Interviewer: How does a small helical protein grip a site where oily side chains lie among charges and exposed backbone? Our target is Immunity protein 26 from Bacteroidales.

Its sequence is: MKEQDNKNLEIKTPKRQQMTSGAILEIPINNEYYTYAQILYKSQCAFFDFKSLSPIKDITILADLPVLFITNIYKEVVTKGVWQKVGKLPIRDEFKNPPMQYIYHDYSGKFECYNPMTGEIFPIEKEQAVGLERAAVWDAHHIVDRIYDYYNGTPCKWLKQHYELFKEES

The starting minibinder is: MTNKEIQKLLEEILKEIEENGGEVSEEGKKLFFKVKRYMKKNPGKVDNYNFFLLARIAKYVLR

Predicted starting complex, target first:
Amino acid sequence: MKEQDNKNLEIKTPKRQQMTSGAILEIPINNEYYTYAQILYKSQCAFFDFKSLSPIKDITILADLPVLFITNIYKEVVTKGVWQKVGKLPIRDEFKNPPMQYIYHDYSGKFECYNPMTGEIFPIEKEQAVGLERAAVWDAHHIVDRIYDYYNGTPCKWLKQHYELFKEES
Amino acid sequence: MTNKEIQKLLEEILKEIEENGGEVSEEGKKLFFKVKRYMKKNPGKVDNYNFFLLARIAKYVLR
């Protein structure tokens, strides 16, 4: 185990990766800890409520953990190897129909619903957007900031507009 | 450019595309690529919603 780990550390060549449904991503958080996500469908990932000071050896411990959020990521985070695929797990039944997302238009004050599986967009009322993620594409640093802020109990700057829309009236 | 300025520009491009039946003007294409270059050079400053808007426009420009 130790010698194999040392060999892996000495080989620094990034691996080419594809967005694979069910794949588990290992996410380093600011050189302090690791967390994990599962690629669902399209560009969507579920992010686990979990942190570890070192890379985990057995990804099956993730199978039943709570999920913090599901959102779209920038595909190059995976395809250019910013985060490493470390295994694959079955996608849970509740995630086989990933949740809708909302769009808010500053200029009109109107809300829309976005289906990340089909790309469909249709008008909704604000009340129907409660509990939905805002439609967005999260790069690695956006996600790292969000997770770091979650465990520190501080607001995430990339969610500022979401907080403004729902924070005090919800 | 600020995130609000980027958002306004991208929303204006998208609105123009919708008004023109999915067609992108030459000026719209130039502006899209200018904004895309800025966002790629400054990724730590760009809001995740603006990447969503960019992706929506890209399917009309890059098809």

Designer: It must cover nonpolar surface while compensating polar groups for the water they lose. Every structure and effect discussed here is a model's prediction, plausible but unconfirmed by measurement. Each candidate carries binder mutations and is compared with the parent sequence, the best design so far.

Interviewer: What does K40T/D47R do? Lys40 hydrogen-bonds to target Tyr74, and Asp47, in a loop, grazes target His142 and Trp158.

Designer: Predicted affinity falls sharply, and no reliable pose emerges. The lost lysine or the reversed charge could be responsible.

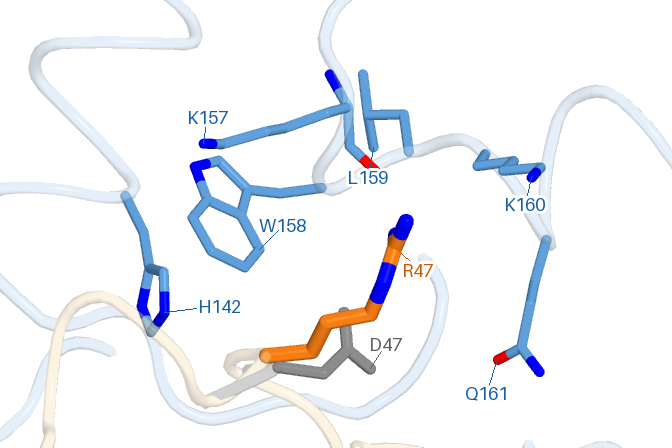
D47R near target His142 and Trp158, with the old side chain gray, the new one orange and target residues blue. These views use one predicted model apiece and draw its polar contacts as dashes; a bond that most other predictions lack is treated as absent in the text.

Interviewer: And F51N/A55R, in helix 3? Phe51 rests against target Val137 and His142, while Ala55 has no steady partner.

Designer: Predicted affinity rises, making this the parent sequence. Asn51 hydrogen-bonds to target Tyr74 and the Val137 backbone, and Arg55 lies against that valine, though binder Lys40 loses its hydrogen bond. Either mutation could supply the gain.

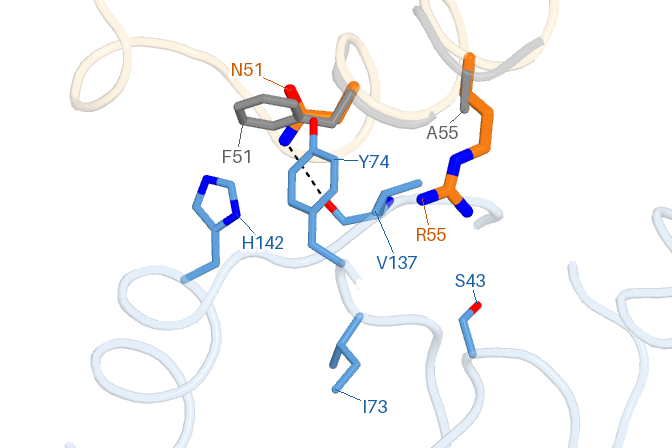
F51N/A55R with target Tyr74, Val137 and His142.

Interviewer: Suppose N51V replaces that hydrogen-bonding asparagine?

Designer: That is predicted to weaken binding. Valine still touches target Tyr74 and Val137, but probably buries too little surface to repay the lost hydrogen bonds.

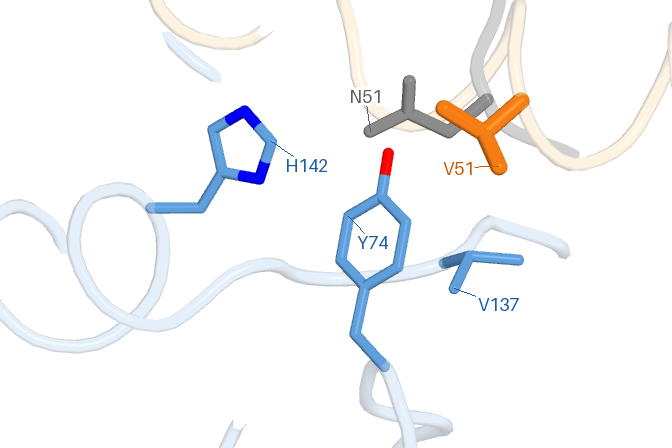
N51V with target Tyr74 and Val137.

Interviewer: What about N48W? Asn48 nestles against target Ala136, Trp138 and His142, and bonds backbone to backbone with target Val137.

Designer: It is expected to reduce affinity greatly, leaving no dependable pose. The indole is probably too bulky where the backbones approach so closely.

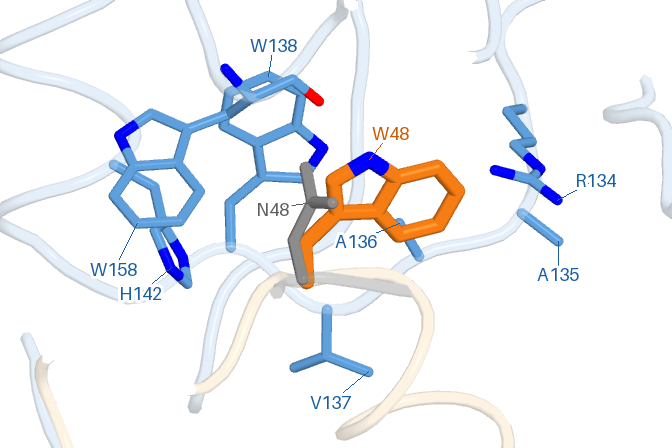
N48W with target Ala136, Val137, Trp138 and His142.

Interviewer: And N48P/N51L, replacing both asparagines that bond to target Val137?

Designer: The pair is predicted to strengthen binding and is carried forward. Pro48 keeps the backbone bond and meets target Trp138, His142 and Trp158. Leu51 touches target Val137 without asparagine's hydrogen bonds. Proline may steady the start of helix 3 while fitting the aromatic rings, but its contribution isn't isolated.

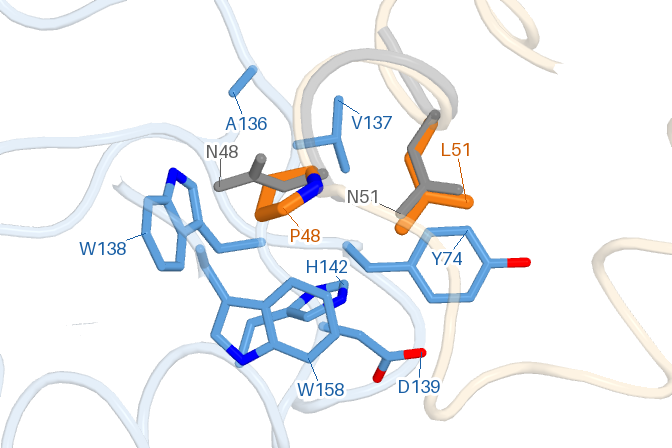
N48P/N51L with target Val137, Trp138, His142 and Trp158.

Interviewer: How does K4Y/F52M fare? Lys4, in helix 1, forms a salt bridge with target Asp106. Phe52 sits among target Ile103, Tyr114, Ala135 and Ala136.

Designer: Predicted affinity falls. Tyr4 only brushes the aspartate, and Met52 touches target Ala135, Ala136 and Val137 but misses Ile103 and Tyr114. Losing either the charge pair or the ring may matter.

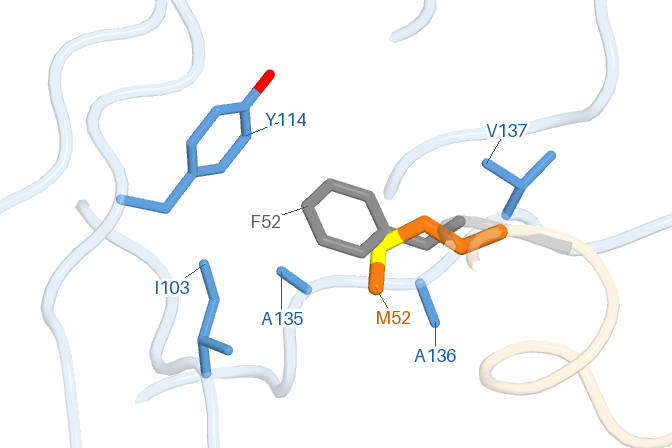
F52M with target Ile103, Tyr114 and Ala135 through Val137.

Interviewer: Consider K15T/P48M. Lys15 leans on target Tyr107, and Pro48 on the aromatic cluster.

Designer: This is predicted to be very damaging. Thr15 loses the tyrosine, while Met48 keeps proline's contacts. The missing tyrosine contact or a more flexible backbone could explain it.

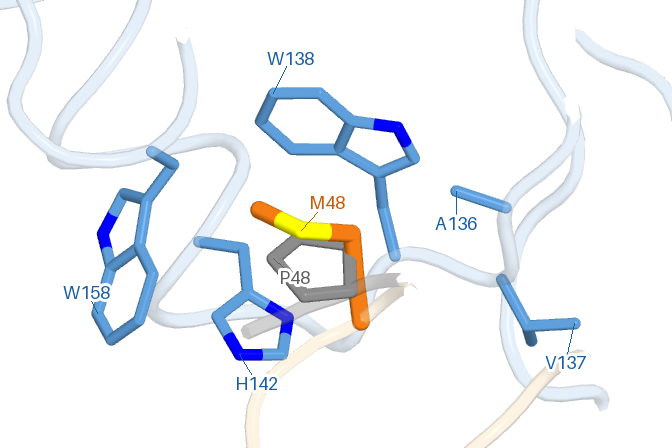
P48M with target Trp138, His142 and Trp158.

Interviewer: What if K15Y alone changes the lysine beside target Tyr107?

Designer: It is predicted to be tolerated, with affinity about level, so the parent sequence stays. Tyr15 touches the same ring, suggesting that this contact needs no positive charge.

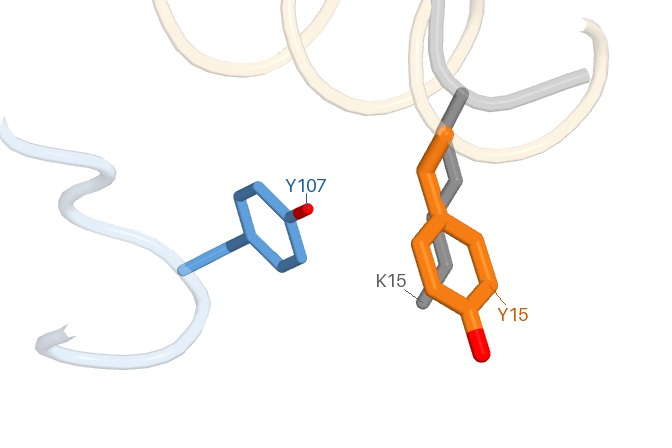
K15Y with target Tyr107.

Interviewer: And K15W/P48Y, at those same two aromatic contacts?

Designer: Predicted affinity falls steeply, with no convincing pose. Crowding at binder position 48 would fit the N48W result, although Trp15 may contribute.

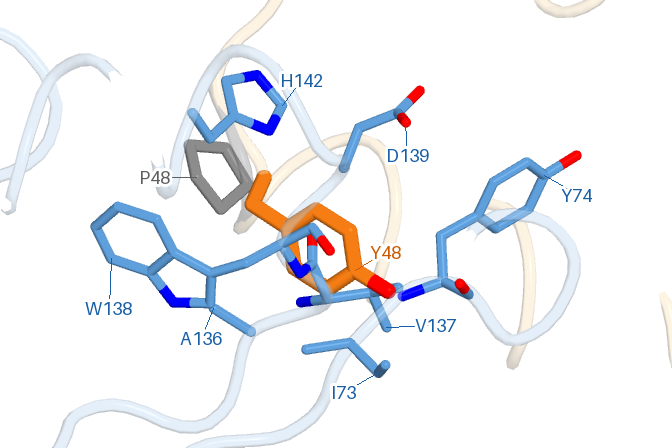
P48Y with target Val137, Trp138 and His142.

Interviewer: What happens with Y49E/F52I? Tyr49 contacts target Ile103 and Arg134 and hydrogen-bonds to the target's Tyr104 backbone. Phe52 covers the adjoining nonpolar patch.

Designer: The pair is expected to reduce affinity severely, and the binder cannot be placed reliably. Removing both rings probably strips away much of the hydrophobic contact.

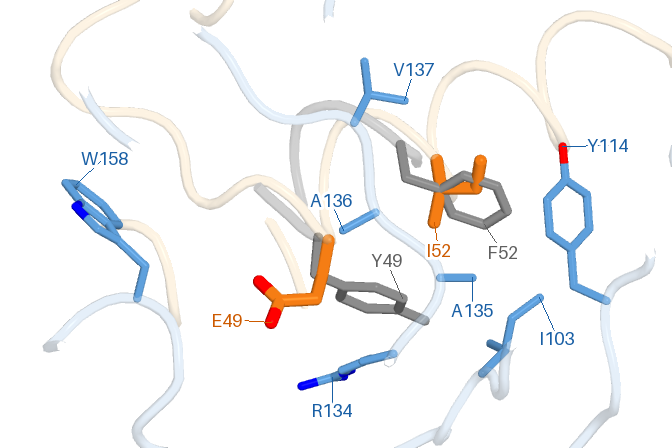
Y49E/F52I with target Ile103, Tyr114 and Arg134.

Interviewer: And F52V by itself, on that patch?

Designer: Predicted affinity falls a long way. Val52 reaches only target Ala135 and Ala136, and binder Tyr49 loses its hold on target Ile103 and Tyr104. Valine seems too short to span the patch.

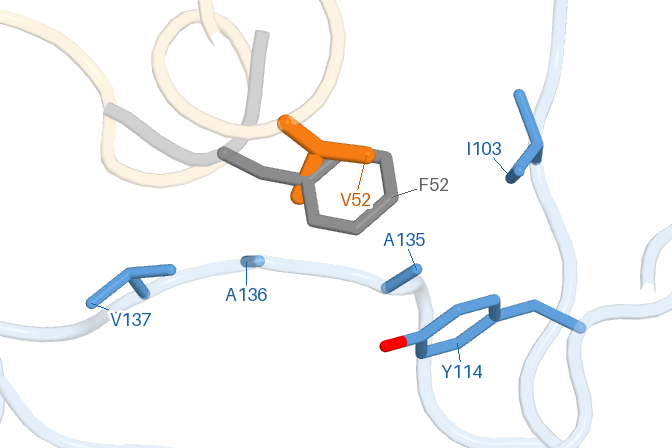
F52V with target Ile103, Tyr114, Ala135 and Ala136.

Interviewer: How about Y49R/R56F? Tyr49 lies against target Ile103 and Arg134, while Arg56 skims target Ile103 and Ile121.

Designer: That is predicted to weaken binding greatly. Phe56 settles on target Ile121, and Arg49 touches target Arg134 and Gln161. Repulsion between the arginines and loss of the tyrosine ring are plausible causes.

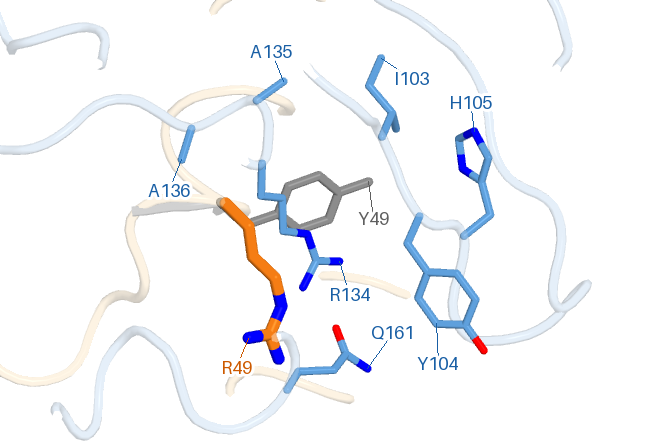
Y49R with target Ile103, Arg134 and Gln161.

Interviewer: What of Q7R/F52Y? Gln7 hydrogen-bonds to target Gln161, and Phe52 reaches target Ile103 and Tyr114.

Designer: This candidate is predicted to be highly damaging and has no trustworthy pose. The added hydroxyl may suit the nonpolar patch poorly, but Arg7 could also be responsible.

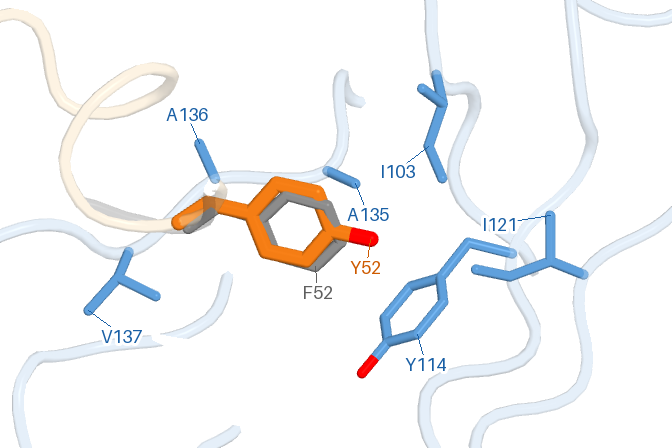
F52Y with target Ile103, Tyr114 and Ile121.

Interviewer: And Q7S, shortening that partner of target Gln161?

Designer: It is expected to enhance affinity and joins the parent sequence. Ser7 has no steady target contact, and binder Tyr49 loses its hydrogen bond. However, binder Glu11 and Arg55 gain hydrogen bonds to target His105 and Ser43, respectively. The benefit may come indirectly, through how the helices settle.

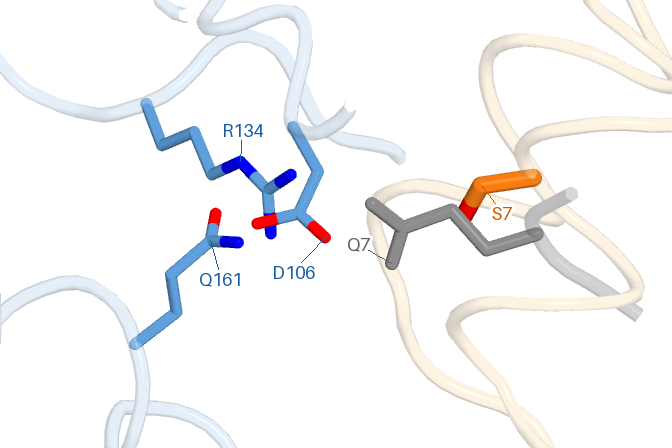
Q7S with target Asp106, Arg134 and Gln161.

Interviewer: What does P43A/K59L do? Pro43, in helix 2, just reaches target His141, and Lys59 has no lasting target contact.

Designer: It is predicted to be advantageous, and both mutations are kept. Ala43 hydrogen-bonds through its backbone to target His141, and binder Lys4 regains its salt bridge with target Asp106. Alanine may let the backbone adjust. Leu59 makes no steady contact, so contacts cannot explain any share it has.

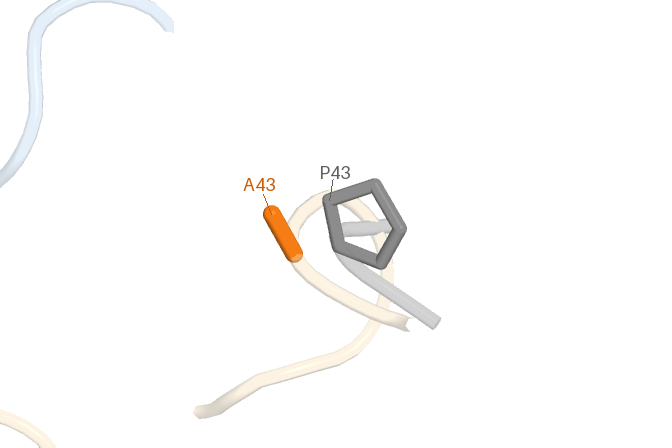
P43A in the binder.

Interviewer: And P48S/R55V? Pro48 meets the aromatic cluster, while Arg55 bonds to target Ser43 and lies along target Val137.

Designer: Predicted affinity falls heavily, without a credible pose. Losing proline's rigidity, arginine's reach or both may be the cause.

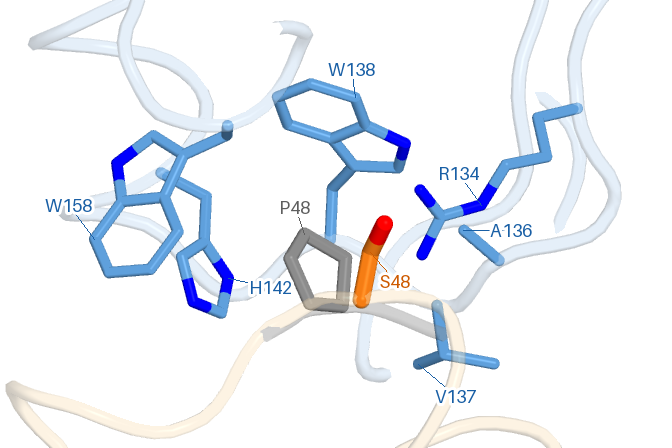
P48S with target Val137, Trp138, His142 and Trp158.

Interviewer: What about Y49D, replacing the ring against target Ile103 and Arg134?

Designer: It is expected to reduce affinity drastically. The binder adopts a different pose, in which Asp49 has no stable partner. A short carboxylate apparently cannot replace the ring, despite the target's nearby positive charge.

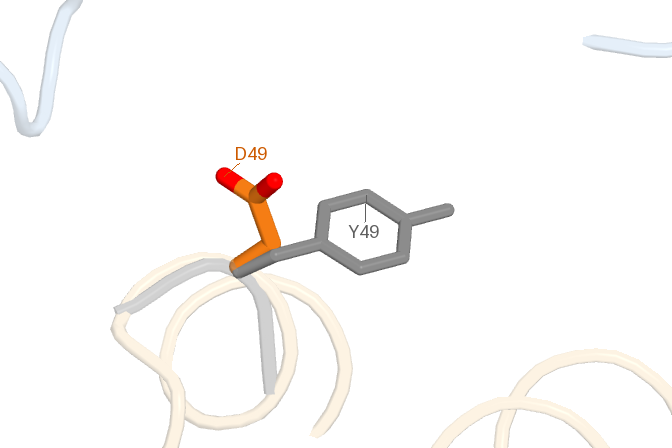
Y49D in the binder.

Interviewer: Which candidate is best overall?

Designer: The one carrying Q7S/P43A/N48P/F51L/A55R/K59L relative to the start. Its predicted affinity is far higher, and its interface is modelled with confidence.

Its sequence is: MTNKEISKLLEEILKEIEENGGEVSEEGKKLFFKVKRYMKKNAGKVDPYNLFLLRRIALYVLR

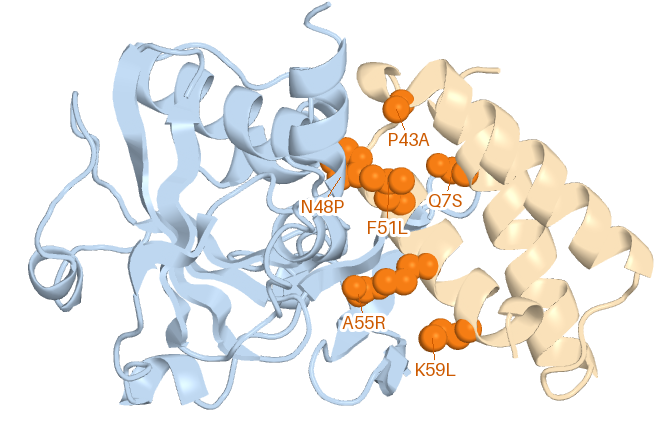
The final complex, with the target pale blue, the binder pale orange and side chains that differ from the start as orange spheres.

Interviewer: So what does this target want from a binder?

Designer: The predictions favor an interface centered on helix 3. Compact Pro48 fits against target Trp138, His142 and Trp158 while its backbone bonds to target Val137. Tyr49 lays a ring on target Ile103 and Arg134, and Phe52 spans the target's patch from Ile103 and Tyr114 to Ala135 through Val137. Nonpolar Leu51 and long Arg55 also cover that valine, with the arginine reaching target Ser43.

Around the edge, they favor a small serine at binder position 7 and backbone hydrogen bonds from Ala43 and Val46 to target His141 and His142. Charged binder residues Lys4, Glu11 and Asp47 pair with target Asp106, His105 and Arg134, respectively.

They argue against bulk at binder position 48, charge at 49 and a short side chain at 52. Several preferences rest on paired mutations, so the clearest warnings are the single changes N48W, Y49D and F52V.